Q: What is the target, and which sequences does the design start from?
Target, a tetratricopeptide repeat protein 21A/21B C-terminal ARM domain-containing protein from Phycisphaerae, possibly one domain of it: MWQKQKYPQAELLFQKAVDLNPSDAQSLNGLGWSQFNQGKVDQAEKTFERVLVIDPAHAAALNGLGWICHGRDQWEKAIEHWEKAVHSTPNATAALNGLATVYMTHGKYDKALKVYERWLKVEPDSQQVKAGLTKARAGLNHDKGNDH
Starting binder, an antibody Fv made of VH and VL: VH: EVQLQESGPSLVKPSQTLSLTCSVTGDSVDSYEWSWIRKFPGNKLEYMGYILVSGYKNYHPSLKSRISITRDTSKNQYYLQLNSVTTEDTATYYCASLQESVWGAGTTVTVSS VL: DIVLTQSPATLSVTPGDSVSLSCRASQSAGIFLHWYQQKSHESPRLLIKYVHFRHSGIPSRFSGSGSGTDFTLSINSVETEDFGMYFCQQEGPDLDTFGGGTKLEIK

Predicted structure:
């Protein structure tokens, strides 16, 4: 069943493209994500770092590094990667999702609210974003309403 | 290291209110988002709701009309109150911080006449 | 609302076998999928967070893979202490959801 093995097949194709053009950031990024989705996290990290040598502001590679750092409990470093992704690509909803996740987890409701407000502009009908925005706003208002 | 311990009745009559306490040690009850989760006979888990660091709460839609989650910083505890219970509320109840991967030992509550 | 469907419901194996447990989401969960183990008379224990990342202290025989809607927990060479329930859990922006579970039992 070849459709259930799509990530190993994608990895082979992207590796071939990278072998033909080692400086192609798009092919390297595809390789990194195919490795990541297979759980080859250490390989994916090295591949995403190679993308950033070519294009230091590559949003999809920065998003990948953000999740790798977050999964390793390095949440401040994850924020650094995701902030760079959103700075270079304001509509990078995957990076916005990562930032919102970490800011909400650590009670930084003011920063999470700003992230959800930006994300809502990109996806104004998303129920996921509306739910997150409501939670962040409620968290912030409770902090402010309690003896300011 | 954060530790959680549930306490409360093991038997509650239908139509009564189930009240459970989660005692928190090793950190402050206002340091994390806290949740209540229950496991039914048959091993199904249900996420019941949460209380945020800020004190804001939200609940599973199926429970919203009869559930309350509160906390008391002076006792370092948070609470579950479930009104108007039926035999379908028989379960093992866990307090948890999912972000810290910490669960209480669980307390089994039977709803029976 | 996301629904998590775990299969099989029961998996009977001999210690030493390698197994894979499936969790399918009704819509994309992205990376927001975690795996828990619950042995008899114990509370749930986090095994794998964010699809791939083994929690501290979890043996290397446990691994996770997948993306989107299809996720797998793999146990390489099942040990006798591994028998019990396994749950996937989706982390939502507001409320979380658990899968129905897979029981791993001795053949």
């Amino acid at each position: 069943m070849w459709q259930k093995q799509k990530y190993p097949q994608a990895e082979l194709l992207f590796q071939k493209a990278v072998d033909l053009n080692p400086s192609d950031a798009q092919s390297l990024n595809g390789l990194g994500w195919s490795q990541f989705n297979q759980g080859k996290v250490d390989q994916a990290e090295k591949t995403f770092e190679r993308v950033l040598v070519i294009d230091p502001a590559h949003a999809a590679a920065l998003n990948g590094l953000g999740w790798i750092c977050h999964g390793r409990d390095q949440w401040e470093k994850a924020i650094e990667h995701w902030e760079k992704a959103v700075h270079s690509t304001p509509n990078a909803t995957a990076a916005l999702n990562g930032l919102a996740t970490v800011y909400m987890t650590h009670g930084k409701y003011d920063k999470a609210l700003k992230v959800y407000e930006r994300w809502l502009k990109v996806e104004p009908d998303s129920q996921q974003v509306k739910a997150g925005l409501t939670k962040a706003r409620a968290g912030l208002n409770h902090d402010k309403g309690n003896d300011h | 290291e954060v530790q959680l311990q549930e306490s409360g009745p093991s038997l509650v009559k239908p139509s009564q209110t189930l009240s459970l306490t989660c005692s928190v040690t090793g950190d402050s009850v206002d340091s994390y988002e806290w949740s209540w989760i229950r496991k039914f006979p048959g091993n199904k888990l249900e996420y019941m709701g949460y209380i945020l660091v800020s004190g804001y709460k939200n609940y599973h839609p199926s429970l919203k009309s009869r559930i309350s989650i509160t906390r008391d910083t002076s006792k370092n505890q948070y609470y579950l109150q479930l009104n108007s219970v039926t035999t379908e509320d028989t379960a093992t109840y866990y307090c948890a911080s999912l972000q810290e991967s910490v669960w209480g030992a669980g307390t089994t509550v039977t709803v029976s006449s | 609302d996301i629904v998590l469907t775990q299969s099989p419901a029961t998996l009977s194996v001999t210690p030493g076998d390698s197994v894979s447990l499936s969790c399918r989401a009704s819509q994309s969960a992205g990376i927001f999928l975690h795996w828990y183990q619950q042995k008899s008379h114990e509370s749930p224990r986090l095994l794998i967070k964010y699809v791939h990342f083994r929690h501290s202290g979890i043996p290397s025989r446990f691994s996770g893979s997948g993306s989107g809607t299809d996720f797998t927990l793999s146990i390489n060479s099942v040990e006798t202490e591994d028998f019990g329930m396994y749950f996937c859990q989706q982390e939502g922006p507001d409320l979380d959801t658990f899968g129905g579970g897979t029981k791993l039992e001795i053949k």

A: Tetratricopeptide repeats are paired helices that stack into a curved scaffold. Structures and outcomes here are all computed; no binding has been measured. Numbering runs sequentially along each chain.

Q: What does the site look like?

A: It is mostly helical and mixed in character. VL faces a greasy patch around the target's Phe36, Val41, Trp67 and Ile68, with polar Asn97 and Thr101 nearby. VH faces Lys135, Ala138 and Gly139, then a loop with His142 and Asp143. In the starting model, VH Glu33 forms a salt bridge with target Lys135, and VL Lys49 forms one with target Asp73.

Q: The first round takes VL Phe53, in CDR-L2. Does p.Phe53Asp reduce the binder's affinity for the target?

A: Yes, predicted affinity seems to fall by a large margin, so the template stays. Phe53 sits against the target's Phe36, Val41, Ile68 and Gly71. The model cannot place Asp53 confidently, so its contacts can't be read. A likely reason is that a charged side chain suits this greasy patch poorly.

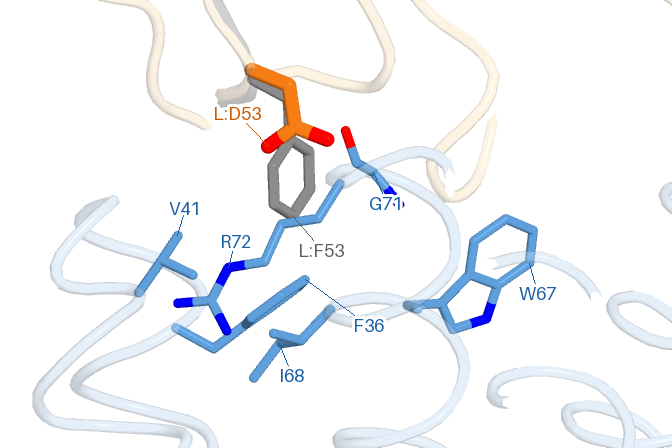
VL p.Phe53Asp laid onto the earlier design's pose, with the old side chain gray, the new one orange and target residues including Phe36, Val41 and Ile68 blue. Dashes in these pictures mark polar contacts in a single prediction; some don't hold up in repeat predictions, and the text doesn't count them.

Q: Next is VL Tyr50, also in CDR-L2. Relative to the template, is the p.Tyr50Phe variant a tighter or a looser binder?

A: Looser, by prediction, and the template stays. Tyr50 contacts target Trp67 and His70 and hydrogen-bonds to His70. Phe50 keeps only the His70 packing. The replacement removes just a hydroxyl, so the lost hydrogen bond probably matters.

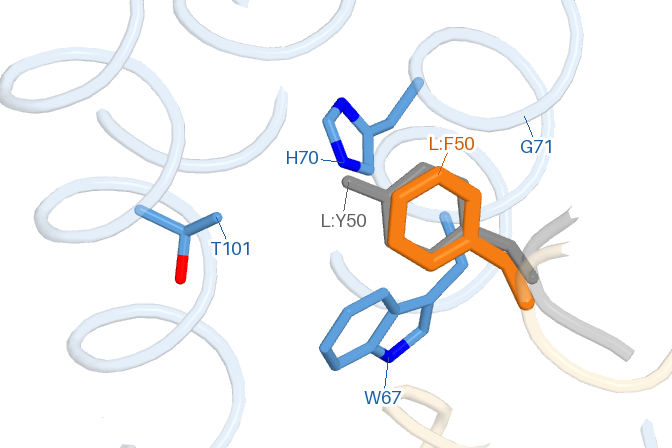
VL p.Tyr50Phe beside target residues Trp67, His70, Gly71 and Thr101.

Q: In CDR-H1, does VH p.Tyr32His cost us anything in binding?

A: No, it is predicted to gain binding, and His32 joins the template. Neither Tyr32 nor His32 holds a steady contact with the target, so the contacts leave the gain unexplained.

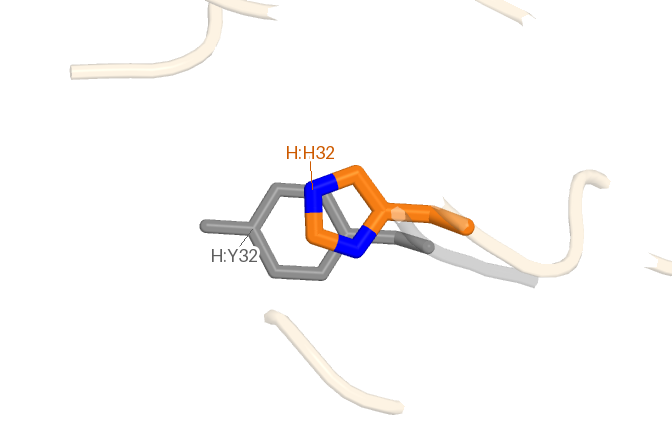
VH p.Tyr32His, with no target residue close enough to be drawn.

Q: In CDR-L3, is the VL p.Asp94Leu variant predicted to bind more strongly?

A: No, it appears to bind more weakly, and Asp94 stays. Asp94 makes only marginal contact with target Lys135, while Leu94 rests on target Ala131. The added greasy contact doesn't pay off, perhaps because a negative charge near Lys135 is lost.

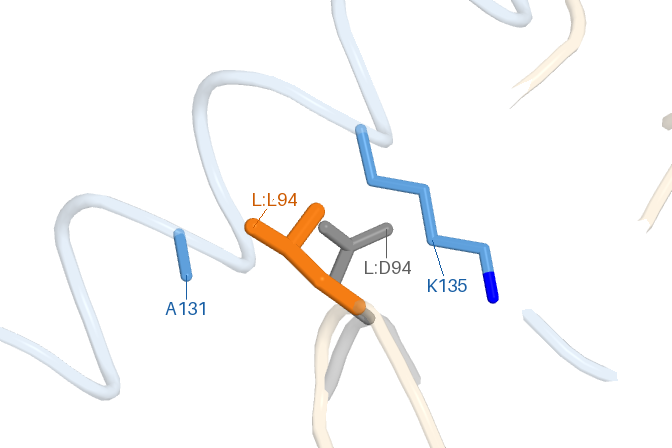
VL p.Asp94Leu with target residues Ala131 and Lys135.

Q: This round pairs VH p.Ser54Val, in CDR-H2, with VL p.Gly92Tyr, in CDR-L3. Is the pair predicted to strengthen or weaken binding?

A: Predicted to weaken it; the template is unchanged. Ser54 hydrogen-bonds through its side chain to the backbone of target Ala138 and touches Gly139 and His142. Val54 loses that bond but reaches Tyr109 and Asp143 as well. Tyr92 gains packing and a hydrogen bond at Gln128, where Gly92 had no steady contact. Valine's inability to replace serine's hydrogen bond may contribute, but the two effects can't be separated.

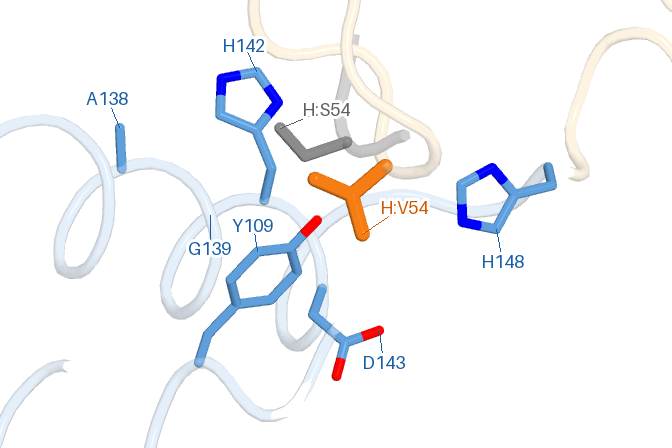
VH p.Ser54Val with target residues including Tyr109, Ala138, Gly139 and His142.

Q: Does VL p.Phe32Gln, in CDR-L1, reduce the binder's affinity for the target?

A: No, predicted affinity seems to increase, and Gln32 enters the template. Phe32 packs against target Trp67, Asn97 and Thr101. Gln32 gives up that packing for hydrogen bonds to Asn97 and Thr101, and neighboring VL Tyr50 now touches Thr101 too. A polar side chain probably suits these polar partners better.

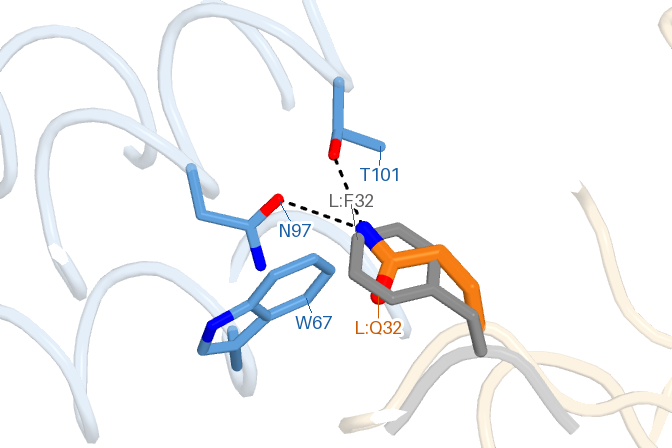
VL p.Phe32Gln with target residues Trp67, Asn97 and Thr101.

Q: VH p.Ser54Tyr now comes with VL p.Pro93Val, in CDR-L3. Relative to the template, is this variant tighter or looser?

A: Neither; predicted affinity roughly matches, and the template is kept. Tyr54 loses serine's bond to Ala138 but spreads over target Gly139, Leu140, Asn141 and His142. Val93 keeps packing on Gln128, loses Ala131 and gains a backbone hydrogen bond to Lys135. Elsewhere, VH Lys57 loses its salt bridge with target Asp147. Gains and losses may offset each other, though the pair hides each one's share.

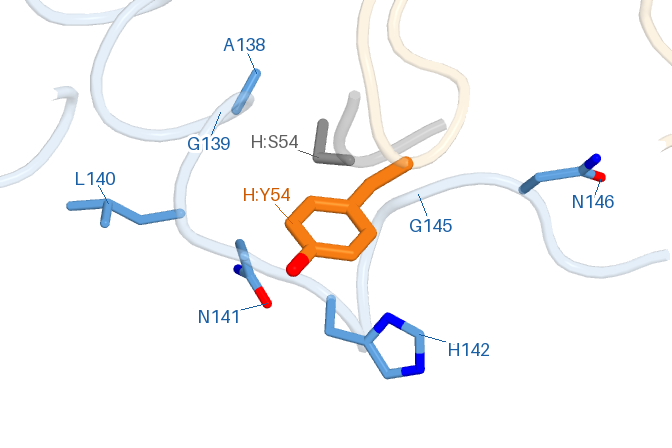
VH p.Ser54Tyr with target residues including Gly139, Leu140, Asn141 and His142.

Q: Does VH p.Ser54Asp, on its own, cost us anything in binding?

A: Yes, a large loss is predicted, and Ser54 remains. Asp54 packs on target Ala138 but lacks serine's hydrogen bond there and its contact with Gly139. An added negative charge may also be unwelcome near target Asp143.

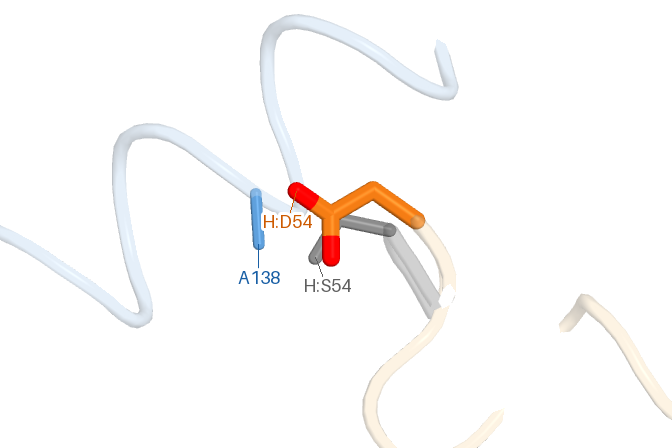
VH p.Ser54Asp with target residue Ala138, the old binder laid onto the new pose.

Q: Back at CDR-L2, is the VL p.Phe53Ser variant predicted to bind more strongly?

A: No, it appears to bind more weakly, and Phe53 stays. Phe53 covers target Phe36, Val41, Ile68 and Gly71; Ser53 reaches only Gly71. Serine is probably too small and polar to fill the space.

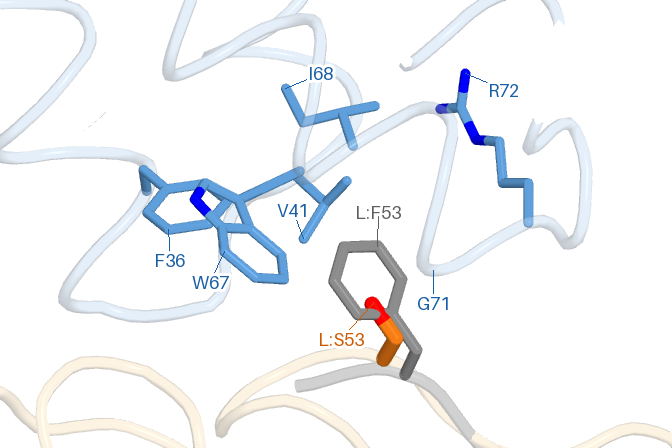
VL p.Phe53Ser with target residues including Phe36, Val41, Ile68 and Gly71.

Q: Now VH p.Lys57Ser, in CDR-H2, joins VL p.Ile31His, in CDR-L1. Is the pair predicted to strengthen or weaken binding?

A: Predicted to strengthen it, so both replacements enter the template. Lys57 gives up a salt bridge with target Asp147, while Ser57 hydrogen-bonds to Asn146. Ile31 touches Phe36 and Trp67; His31 adds Trp33 and a hydrogen bond to Trp67. VH Thr70 also gains contacts with Asn146 and His148. An aromatic ring plausibly suits the tryptophans, but the gain belongs to the pair.

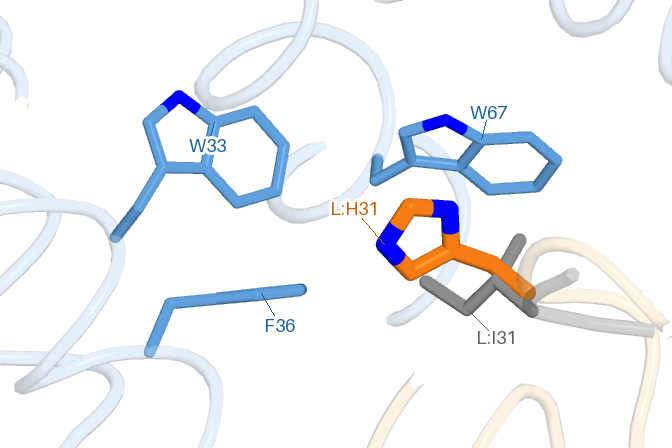
VL p.Ile31His with target residues Trp33, Phe36 and Trp67.

Q: Does combining VH p.Leu52Phe with VL p.Phe53Leu, both in second CDRs, reduce the binder's affinity?

A: Yes, predicted affinity seems to drop sharply, and neither is kept. Phe52 trades target Ala138 for Met104 and Tyr109 while still touching Lys135. Leu53 keeps Val41 and Gly71 but loses Phe36, Ile68 and Arg72. VH Ser54 also loses its bond to Ala138. Leucine's smaller size may leave the VL patch underfilled, but the blame can't be divided.

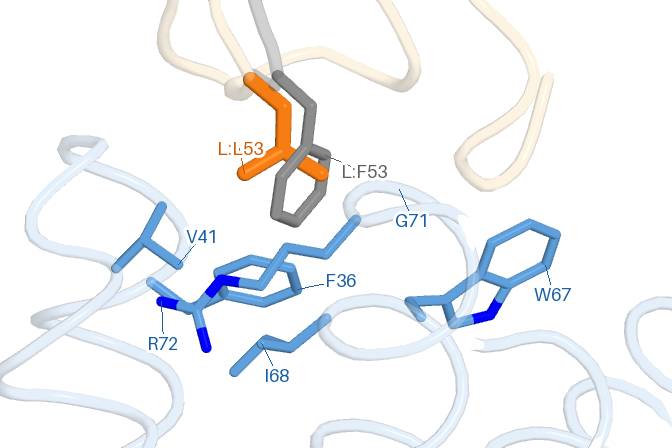
VL p.Phe53Leu with target residues including Phe36, Val41, Ile68 and Arg72.

Q: Relative to the template, is VH p.Tyr56Ile, in CDR-H2, together with VL p.Phe53Asp tighter or looser?

A: Much looser, by prediction, and the template stands. Tyr56 packs on target Ala138, and Phe53 on the greasy patch. Neither new side chain is placed confidently. Asp53 alone already carried a large predicted penalty, so it probably contributes; the effect of Ile56 remains unknown.

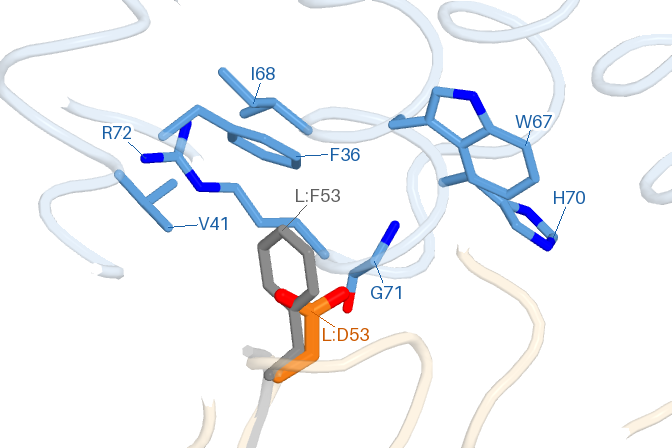
VL p.Phe53Asp laid onto the earlier design's pose, with target residues including Phe36, Val41, Ile68 and Arg72.

Q: Does VL p.His31Phe cost us anything in binding?

A: No cost; predicted binding holds about level, and the template keeps His31. Phe31 still packs on target Trp33, Phe36 and Trp67 but loses the hydrogen bond to Trp67. VH Thr70 loses its contacts with Asn146 and His148. The shared aromatic packing may be what matters most here.

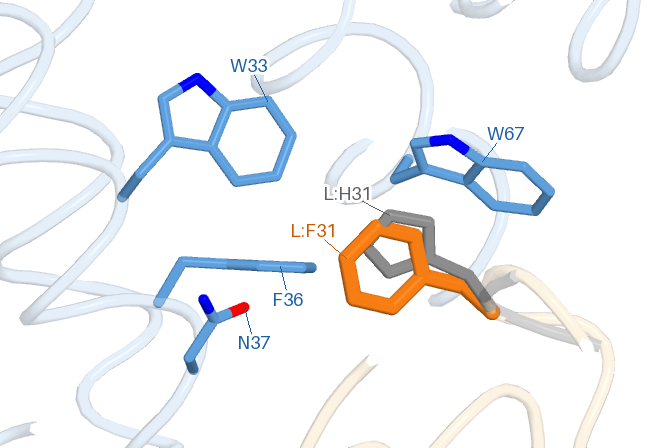
VL p.His31Phe with target residues Trp33, Phe36, Asn37 and Trp67.

Q: Is the variant with VL p.Gln27Glu, in CDR-L1, and VL p.Glu91Leu, in CDR-L3, predicted to bind more strongly?

A: No, it appears comparable, and the template is unchanged. Residue 27 has no steady target contact in either form, and residue 91 only grazes Thr101 and Thr105 in both. With so little contact, a small effect is unsurprising.

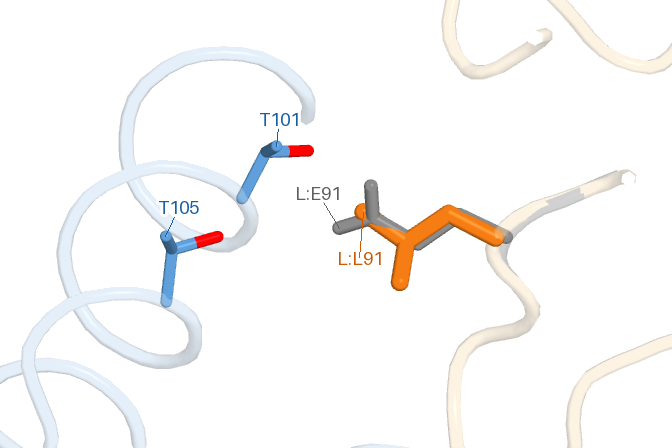
VL p.Glu91Leu with target residues Thr101 and Thr105.

Q: Which design finishes as the best?

A: The template carrying VH p.Tyr32His and p.Lys57Ser with VL p.Ile31His and p.Phe32Gln. It is predicted to bind far better than the start.
Final binder, VH and VL: VH: EVQLQESGPSLVKPSQTLSLTCSVTGDSVDSHEWSWIRKFPGNKLEYMGYILVSGYSNYHPSLKSRISITRDTSKNQYYLQLNSVTTEDTATYYCASLQESVWGAGTTVTVSS VL: DIVLTQSPATLSVTPGDSVSLSCRASQSAGHQLHWYQQKSHESPRLLIKYVHFRHSGIPSRFSGSGSGTDFTLSINSVETEDFGMYFCQQEGPDLDTFGGGTKLEIK

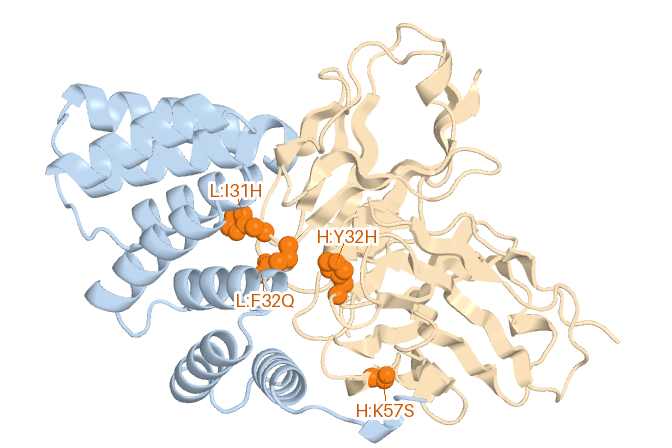
The whole final complex, target pale blue and binder pale orange, with side chains that differ from the start as orange spheres.

Q: What does this target want from a binder?

A: The predictions favor a large aromatic at VL 53, against Phe36, Val41 and Ile68. Serine weakens binding there and aspartate does so severely; leucine was tried only alongside another change. VL 50 favors tyrosine, hydroxyl included. VL 32 favors a polar side chain that can bond to Asn97 and Thr101. At VL 31, histidine and phenylalanine score alike, so an aromatic looks suitable, though its advantage over isoleucine was never isolated.

On the VH side, position 54 favors small, neutral, polar serine beside Ala138 and Gly139. Aspartate is the clear one to avoid; valine and tyrosine were tested only in pairs. Near Lys135, keeping VL Asp94 is favored over leucine. VH Glu33 and VL Lys49 hold salt bridges in the model, with Lys135 and Asp73, but neither was varied. Serine at VH 57 remains a promising partner to His31, not a proven gain by itself. Finally, VH His32 is a reminder that a predicted gain can come without any visible contact.